# A nanobody against dynein light chain, swap by swap

Our starting design is a nanobody that sits against a helical face of dynein light chain from Stentor coeruleus, mainly through its CDR2 loop.

Target: MQSLEKTKEELKDILDSLVGRMTNSRQQWTEDEISQLSVEVPQKVVEELYSSNKNFKFCAVCTITKKTQSSLHINSACMWNAERDGFISTQAENALFFCIVNVFAVGI

Starting nanobody: EVQLVESGGGVVQPGGSLRLSCVASRIDVRDNWMAWYRQTPGNQRDWLATILLSGYPLYADSVKGRFTVSRDNAKNTVYLQMNSLRPEDTALYYCRDEDNDYWGQGTLVTVSS

In silico complex, binder last:
């Protein structure tokens, strides 16, 4: 029986690799391509995470922000079972923007 | 300092199979994202597959279902099993340690019709 912490490490491994590769899939980006990325990333993330582990329902949120001097605050709160449910996140970047993906995994 | 040595390339007919090997030294394949890429003349190297720390595989859409990445931790070796080969799979195949950005020298695969 695998612990939740080890399971989260495995899910994070997938999340980091996938989001990093997708964020760096192009050398130049149009606004339309950035918008399309924001749709495709969370879709691909939940597909791959579910393929790796059928014991969770997954919800993913993708936030893309250009590199500027303004601040960005993203917060969440969950009332759930901390022994079965978990949160993982990743932040990837390229020369133009950050891509932040937050994933909520709710144990079935 | 890191060395990646690919082998297993060769000439096969369309529909055939090959298994490529990548023996790593001075890194542990369990601790690194190990990947396969391929390159045709005049083109960029194309990502094919990555085996993650847990052993979970990721694939490019172009090879999903035909190629399988795996590893043998005891031999510190990563494999690429290539099935249902097509002439367009003809390329120089590279092993890469994505975490440290090290590349092997490549092994040539030729699928001749």
């Amino acid at each position: 029986m695998q612990s939740l912490e080890k399971t989260k490490e495995e899910l994070k491994d997938i999340l980091d690799s996938l989001v990093g590769r997708m964020t760096n899939s192009r050398q130049q980006w149009t606004e339309d391509e950035i918008s399309q990325l924001s749709v495709e990333v969370p879709q691909k993330v939940v597909e791959e995470l579910y393929s790796s582990n059928k014991n969770f329902k997954f919800c993913a949120v993708c936030t893309i922000t250009k590199k500027t001097q303004s601040s960005l605050h993203i917060n969440s709160a969950c009332m759930w079972n901390a022994e079965r449910d978990g949160f993982i996140s990743t932040q990837a970047e390229n020369a133009l923007f950050f891509c932040i993906v937050n994933v909520f995994a709710v144990g079935i | 300092e890191v060395q990646l040595v690919e082998s297993g390339g060769g000439v096969v007919q369309p529909g055939g199979s090959l298994r490529l090997s990548c023996v790593a030294s001075r890194i542990d394949v369990r601790d690194n994202w190990m990947a396969w890429y391929r390159q045709t003349p005049g083109n960029q190297r194309d990502w094919l597959a990555t085996i993650l720390l847990s052993g979970y595989p990721l694939y490019a859409d172009s090879v999903k279902g035909r190629f399988t990445v795996s590893r043998d931790n005891a031999k510190n070796t990563v494999y690429l099993q290539m099935n249902s080969l097509r002439p367009e799979d003809t390329a120089l195949y590279y092993c890469r340690d994505e975490d440290n950005d090290y590349w092997g020298q490549g092994t040539l695969v030729t699928v001749s019709s």

Residues are numbered sequentially along each chain, without an antibody scheme. Every structure here, and every gain, loss or tie, is computed rather than measured.

The binder's W33, L52, L53 and S54 gather around the target's D13, while Y56 and L58 meet its E48. The target's R21 is held by the binder's W47, T50 and E98. Each mutant is built from the best design so far, the working design, and compared with it.

## L52→Y/E98→G

The calculation strongly disfavors this mutant. In the binder, L52 rests against the target's D13, I14 and S17, and E98, in CDR3, forms a salt bridge with its R21. Tyrosine adds bulk and glycine removes the charge. The mutant cannot be placed reliably, and either swap could be responsible.

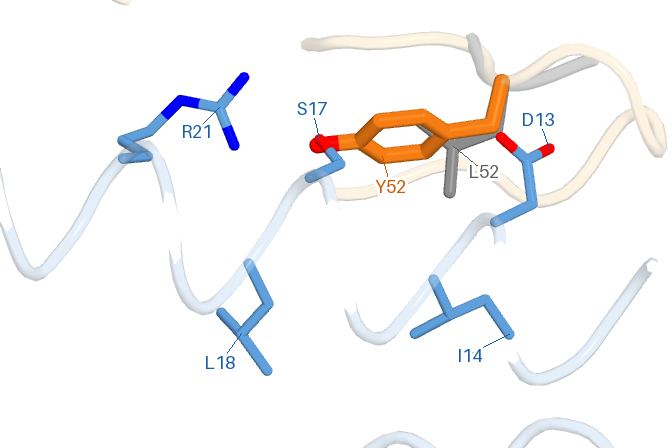
L52→Y on the earlier pose near target D13, I14 and S17, with the old side chain gray, the new one orange and target residues blue. Throughout, dashed lines are the polar contacts of just the one model drawn; the description keeps to bonds found in a majority of the models.

## S54→H

The predicted effect is large and negative. S54, in CDR2, touches the target's E10 and hydrogen-bonds through its backbone to D13. With histidine, the binder's position becomes uncertain. The ring may fit poorly here, though the contacts do not settle it.

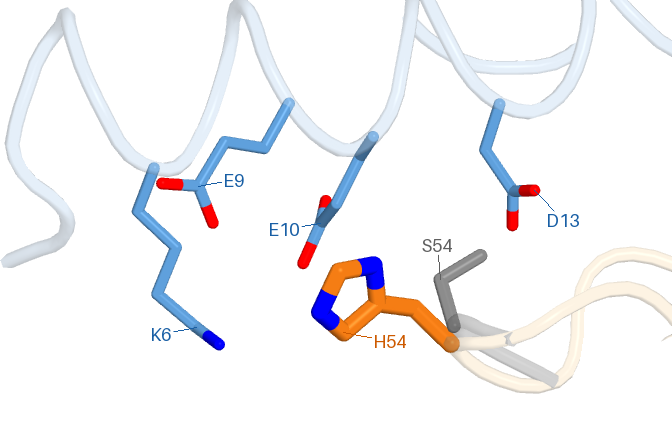
S54→H on the earlier pose, near target E10 and D13.

## E98→W

This swap is heavily disfavored by the calculation. Tryptophan can stack against arginine, but it cannot replace glutamate's salt bridge to the target's R21, and no dependable pose emerges. The charge seems to matter.

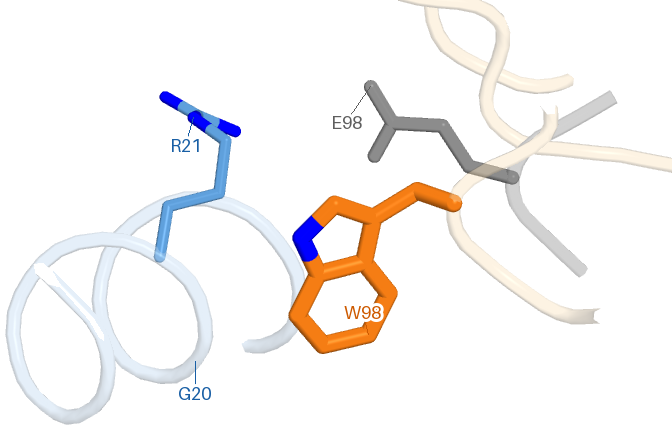
E98→W beside target G20 and R21.

## D31→N/Y56→F

Here the predicted effect is strongly negative. D31, in CDR1, has no lasting target contact. Y56, in CDR2, lies against the target's I14, E48 and S52 and hydrogen-bonds to both the side chain and backbone of E48. Phenylalanine lacks the hydroxyl, a plausible reason the pose becomes uncertain, but this pair cannot isolate it.

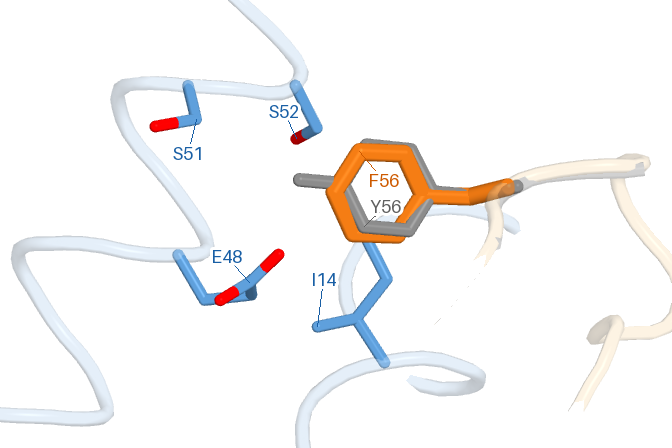
Y56→F on the earlier pose, near target I14, E48 and S52.

## L52→E/Y56→Q

The calculation disfavors this pair by a wide margin. Glutamate brings a negative charge close to the target's acidic D13, and glutamine gives up the ring that covers its I14. Either could explain why the binder finds no clear placement.

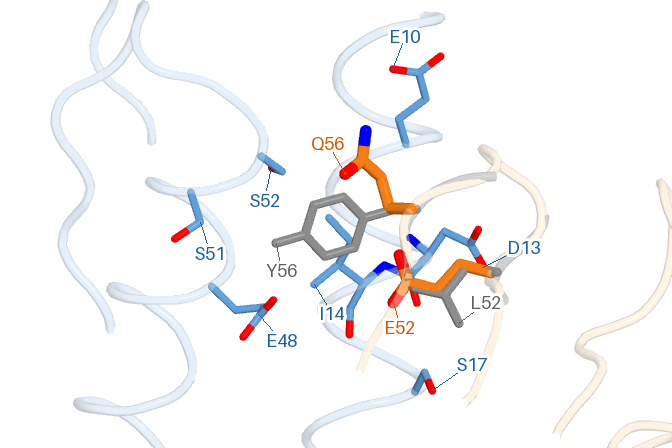
L52→E/Y56→Q on the earlier pose, near target D13, I14 and E48.

## S54→K

The predicted effect is neutral. Lysine still touches the target's E10 but forms no salt bridge there, and the backbone hydrogen bond to D13 is lost. Elsewhere, the binder's D61 gains a salt bridge to the target's K44. Perhaps flexible lysine is accommodated where histidine's ring is not. The working design keeps serine.

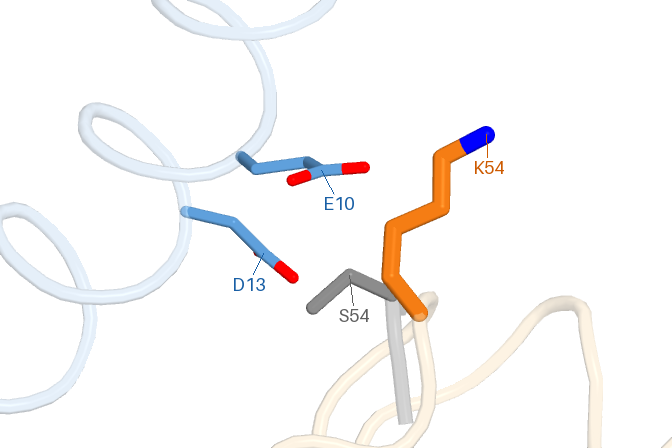
S54→K beside target E10 and D13.

## Y56→F

On its own, this swap is disfavored by the calculation, and the pose is again unreliable. Only the hydroxyl is removed, so we can infer that hydrogen bonding to the target's E48 helps seat the binder.

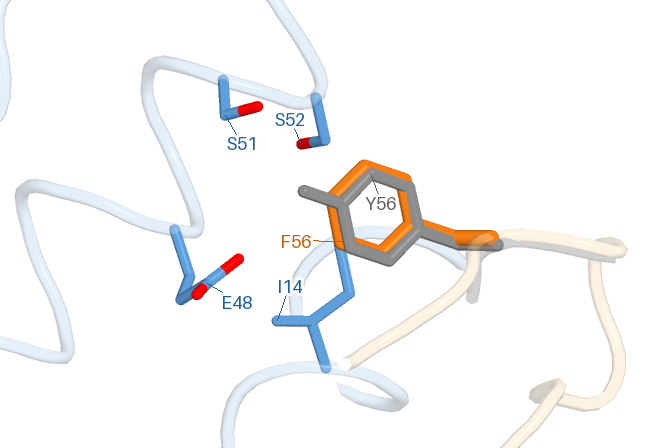
Y56→F among target I14, E48, S51 and S52.

## T50→R

A large negative effect is predicted. T50, at the start of CDR2, hydrogen-bonds to the target's R21. Arginine would put one positive charge beside another, and that repulsion may be why no convincing complex forms.

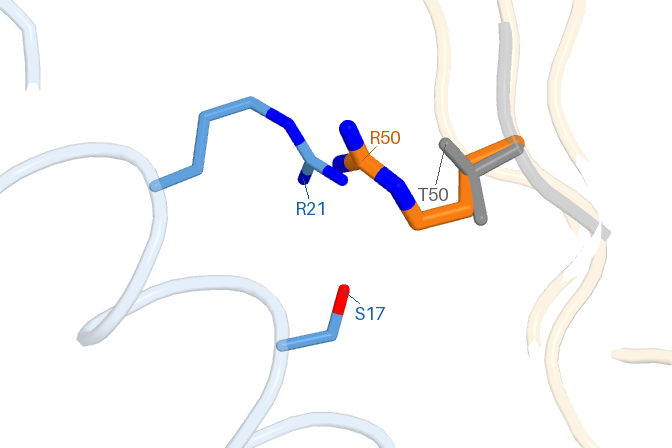
T50→R on the earlier pose, near target S17 and R21.

## E98→S

The calculation strongly disfavors serine here. Short and uncharged, it cannot make the salt bridge to the target's R21, and the placement is uncertain. Since a small residue fares poorly too, bulk alone is unlikely to explain the tryptophan result.

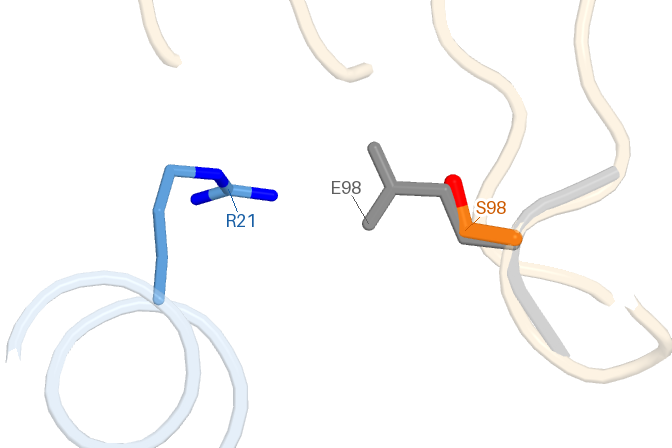
E98→S on the earlier pose, near target R21.

## E98→R

For this swap, the predicted effect is sharply negative. Attraction to the target's R21 would turn into repulsion, and the model offers no trustworthy pose. Every replacement so far points to a need for negative charge here.

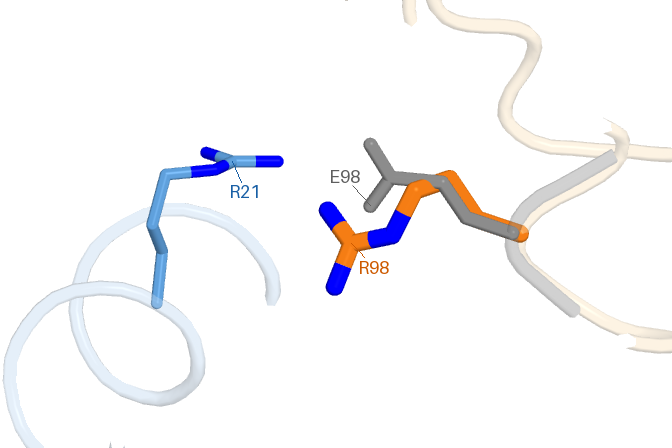
E98→R on the earlier pose, near target R21.

## L53→T/Y56→L

This mutant is heavily disfavored by the calculation and has no well-defined pose. L53, in CDR2, leans on the target's D13 and hydrogen-bonds to it through the backbone, a bond threonine could in principle keep. Leucine at 56 loses both ring and hydroxyl. That is a likely culprit, though threonine's share is unknown.

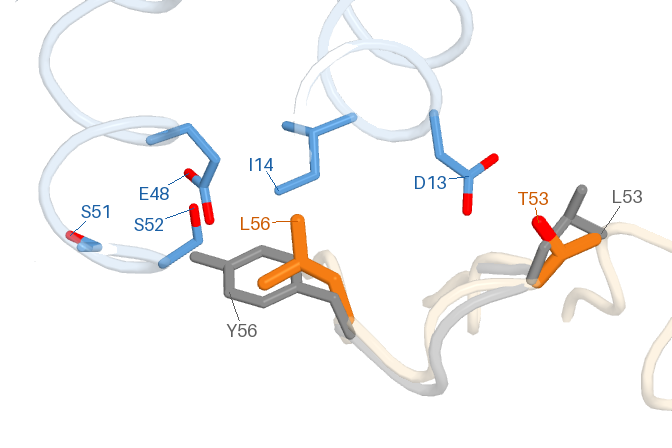
L53→T/Y56→L on the earlier pose, near target D13, I14 and E48.

## G55→A/Y56→F

The predicted effect is strongly negative, with the binder's position unresolved. G55 makes no steady target contact, but glycine permits backbone angles that alanine resists. The result is poorer than for Y56→F alone, so alanine may strain CDR2 on top of the lost hydrogen bonding to the target's E48.

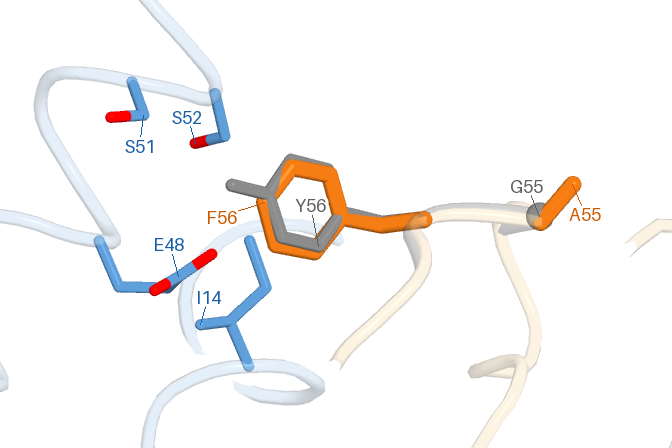
G55→A/Y56→F on the earlier pose, near target I14, E48 and S52.

## L53→Y

This swap is favored by the calculation. Like leucine, tyrosine lies against the target's D13 and keeps the backbone hydrogen bond. The salt bridge from the binder's D61 to the target's K44 appears, but it also did in the neutral S54→K, so the contacts do not clearly explain the gain. The working design now carries Y53.

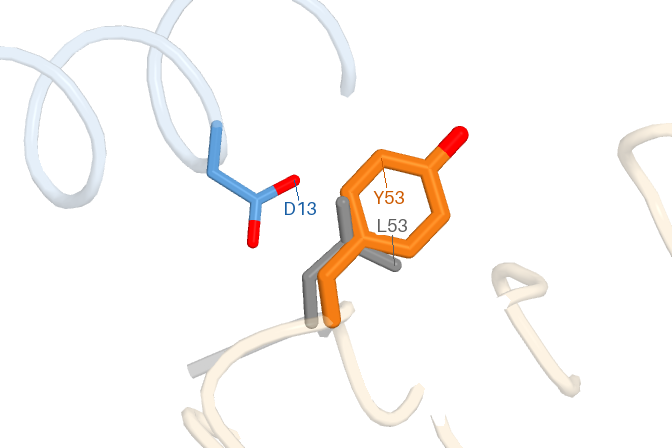
L53→Y beside target D13.

## L58→W

The predicted effect is negative. L58, in CDR2, touches the target's E48, whereas tryptophan meets its R26, W29, E33 and Q36, with the nanobody in a different pose. The large ring may not fit the original site. Leucine stays.

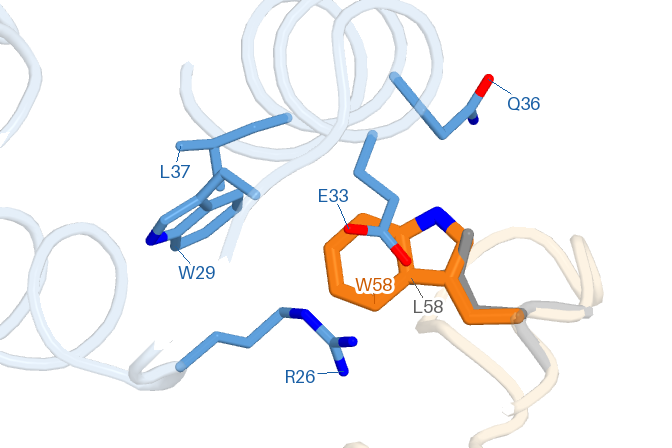
L58→W near target R26, W29, E33 and Q36, with the old binder laid onto the new pose.

## T50→Q

The calculation favors glutamine. Threonine hydrogen-bonds only to the target's R21, while glutamine bonds to both R21 and S17. Its longer, neutral side chain plausibly spans the two without the repulsion arginine would bring. Q50 joins Y53 in the working design.

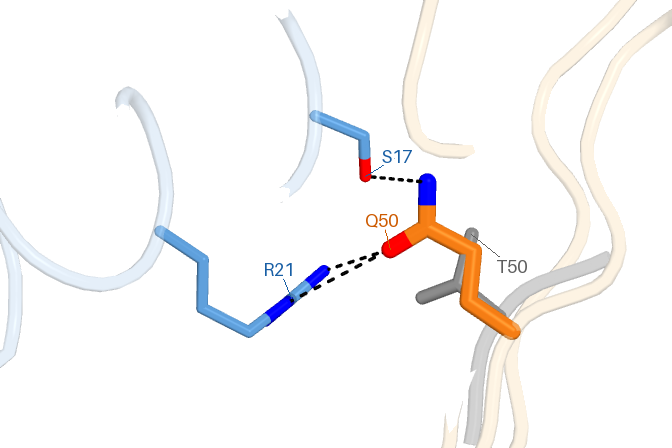
T50→Q beside target S17 and R21.

## R30→K/L52→V

Together, these swaps have a positive predicted effect. Position 30, in CDR1, has no steady target contact before or after. Valine at 52 keeps leucine's contact with the target's D13 but loses I14 and S17. Meanwhile, the binder's L58 gains contact with S17 and L18, and its Y37 hydrogen-bonds to R21. A smaller residue may let the surfaces settle together, though neither swap is tested alone. Both enter the working design.

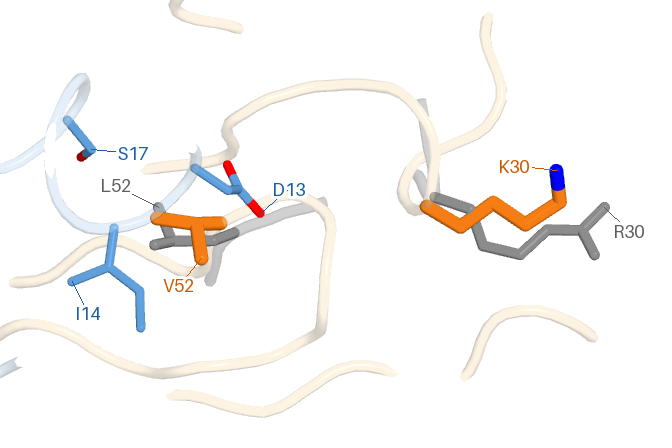
R30→K/L52→V, with target D13, I14 and S17.

## W33→M/S54→K

The calculation strongly disfavors this combination, and the pose becomes doubtful. W33, in CDR1, hydrogen-bonds to the target's D13 and covers D16 and S17. Methionine offers neither the ring nor its hydrogen-bond donor. S54→K was neutral in an earlier background, so suspicion falls mainly on losing tryptophan.

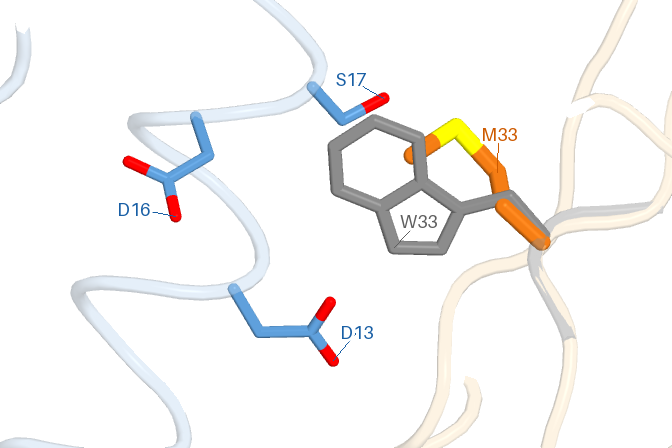
W33→M on the earlier pose, near target D13, D16 and S17.

## W33→N/S54→Y

A large negative effect is predicted, with no reliable placement. Asparagine can donate a hydrogen bond but lacks tryptophan's reach and breadth over the target's D13, D16 and S17. Tyrosine puts a ring at 54, where histidine fared poorly. Either may contribute, and the working design is unchanged.

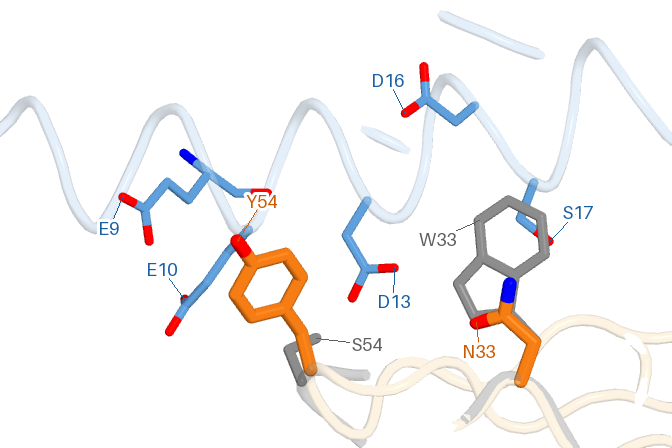
W33→N/S54→Y on the earlier pose, near target E10, D13, D16 and S17.

## What this target wants

The best design carries R30→K/T50→Q/L52→V/L53→Y. The calculation strongly favors it over the start and models its interface with confidence.

Final nanobody: EVQLVESGGGVVQPGGSLRLSCVASRIDVKDNWMAWYRQTPGNQRDWLAQIVYSGYPLYADSVKGRFTVSRDNAKNTVYLQMNSLRPEDTALYYCRDEDNDYWGQGTLVTVSS

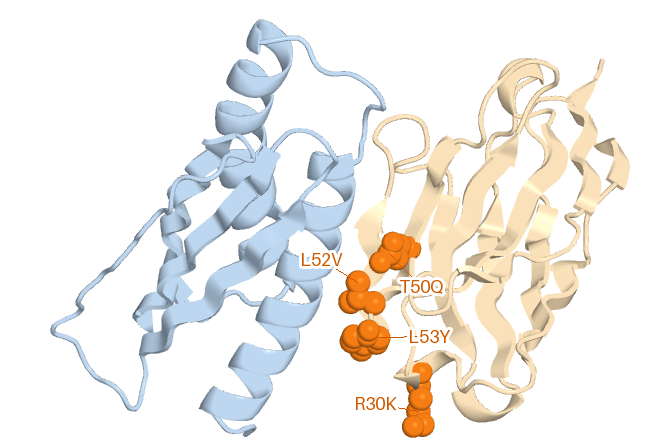
The final complex, with the target pale blue, the binder pale orange and the side chains that differ from the start as orange spheres.

Around the target's R21, the predictions favor a negative charge at binder position 98 and a neutral hydrogen-bonding side chain at 50, with glutamine also reaching S17. The binder's Y37 and W47 complete that group.

Around the target's D13, they favor keeping W33, with tyrosine at 53 and a compact hydrophobic residue at 52, although valine's support comes from a paired swap. Serine at 54 preserves a backbone hydrogen bond, and lysine is tolerated there.

At the target's E48, they favor tyrosine at 56, hydroxyl included, and leucine at 58. The binder's K64 also forms a salt bridge with E48, while remaining near the like-charged K44.

The predictions argue against arginine facing the target's R21, losing the acid at 98 or the hydroxyl at 56, histidine at 54 and tryptophan at 58. More tentatively, they discourage bulk or negative charge at 52 and replacing G55.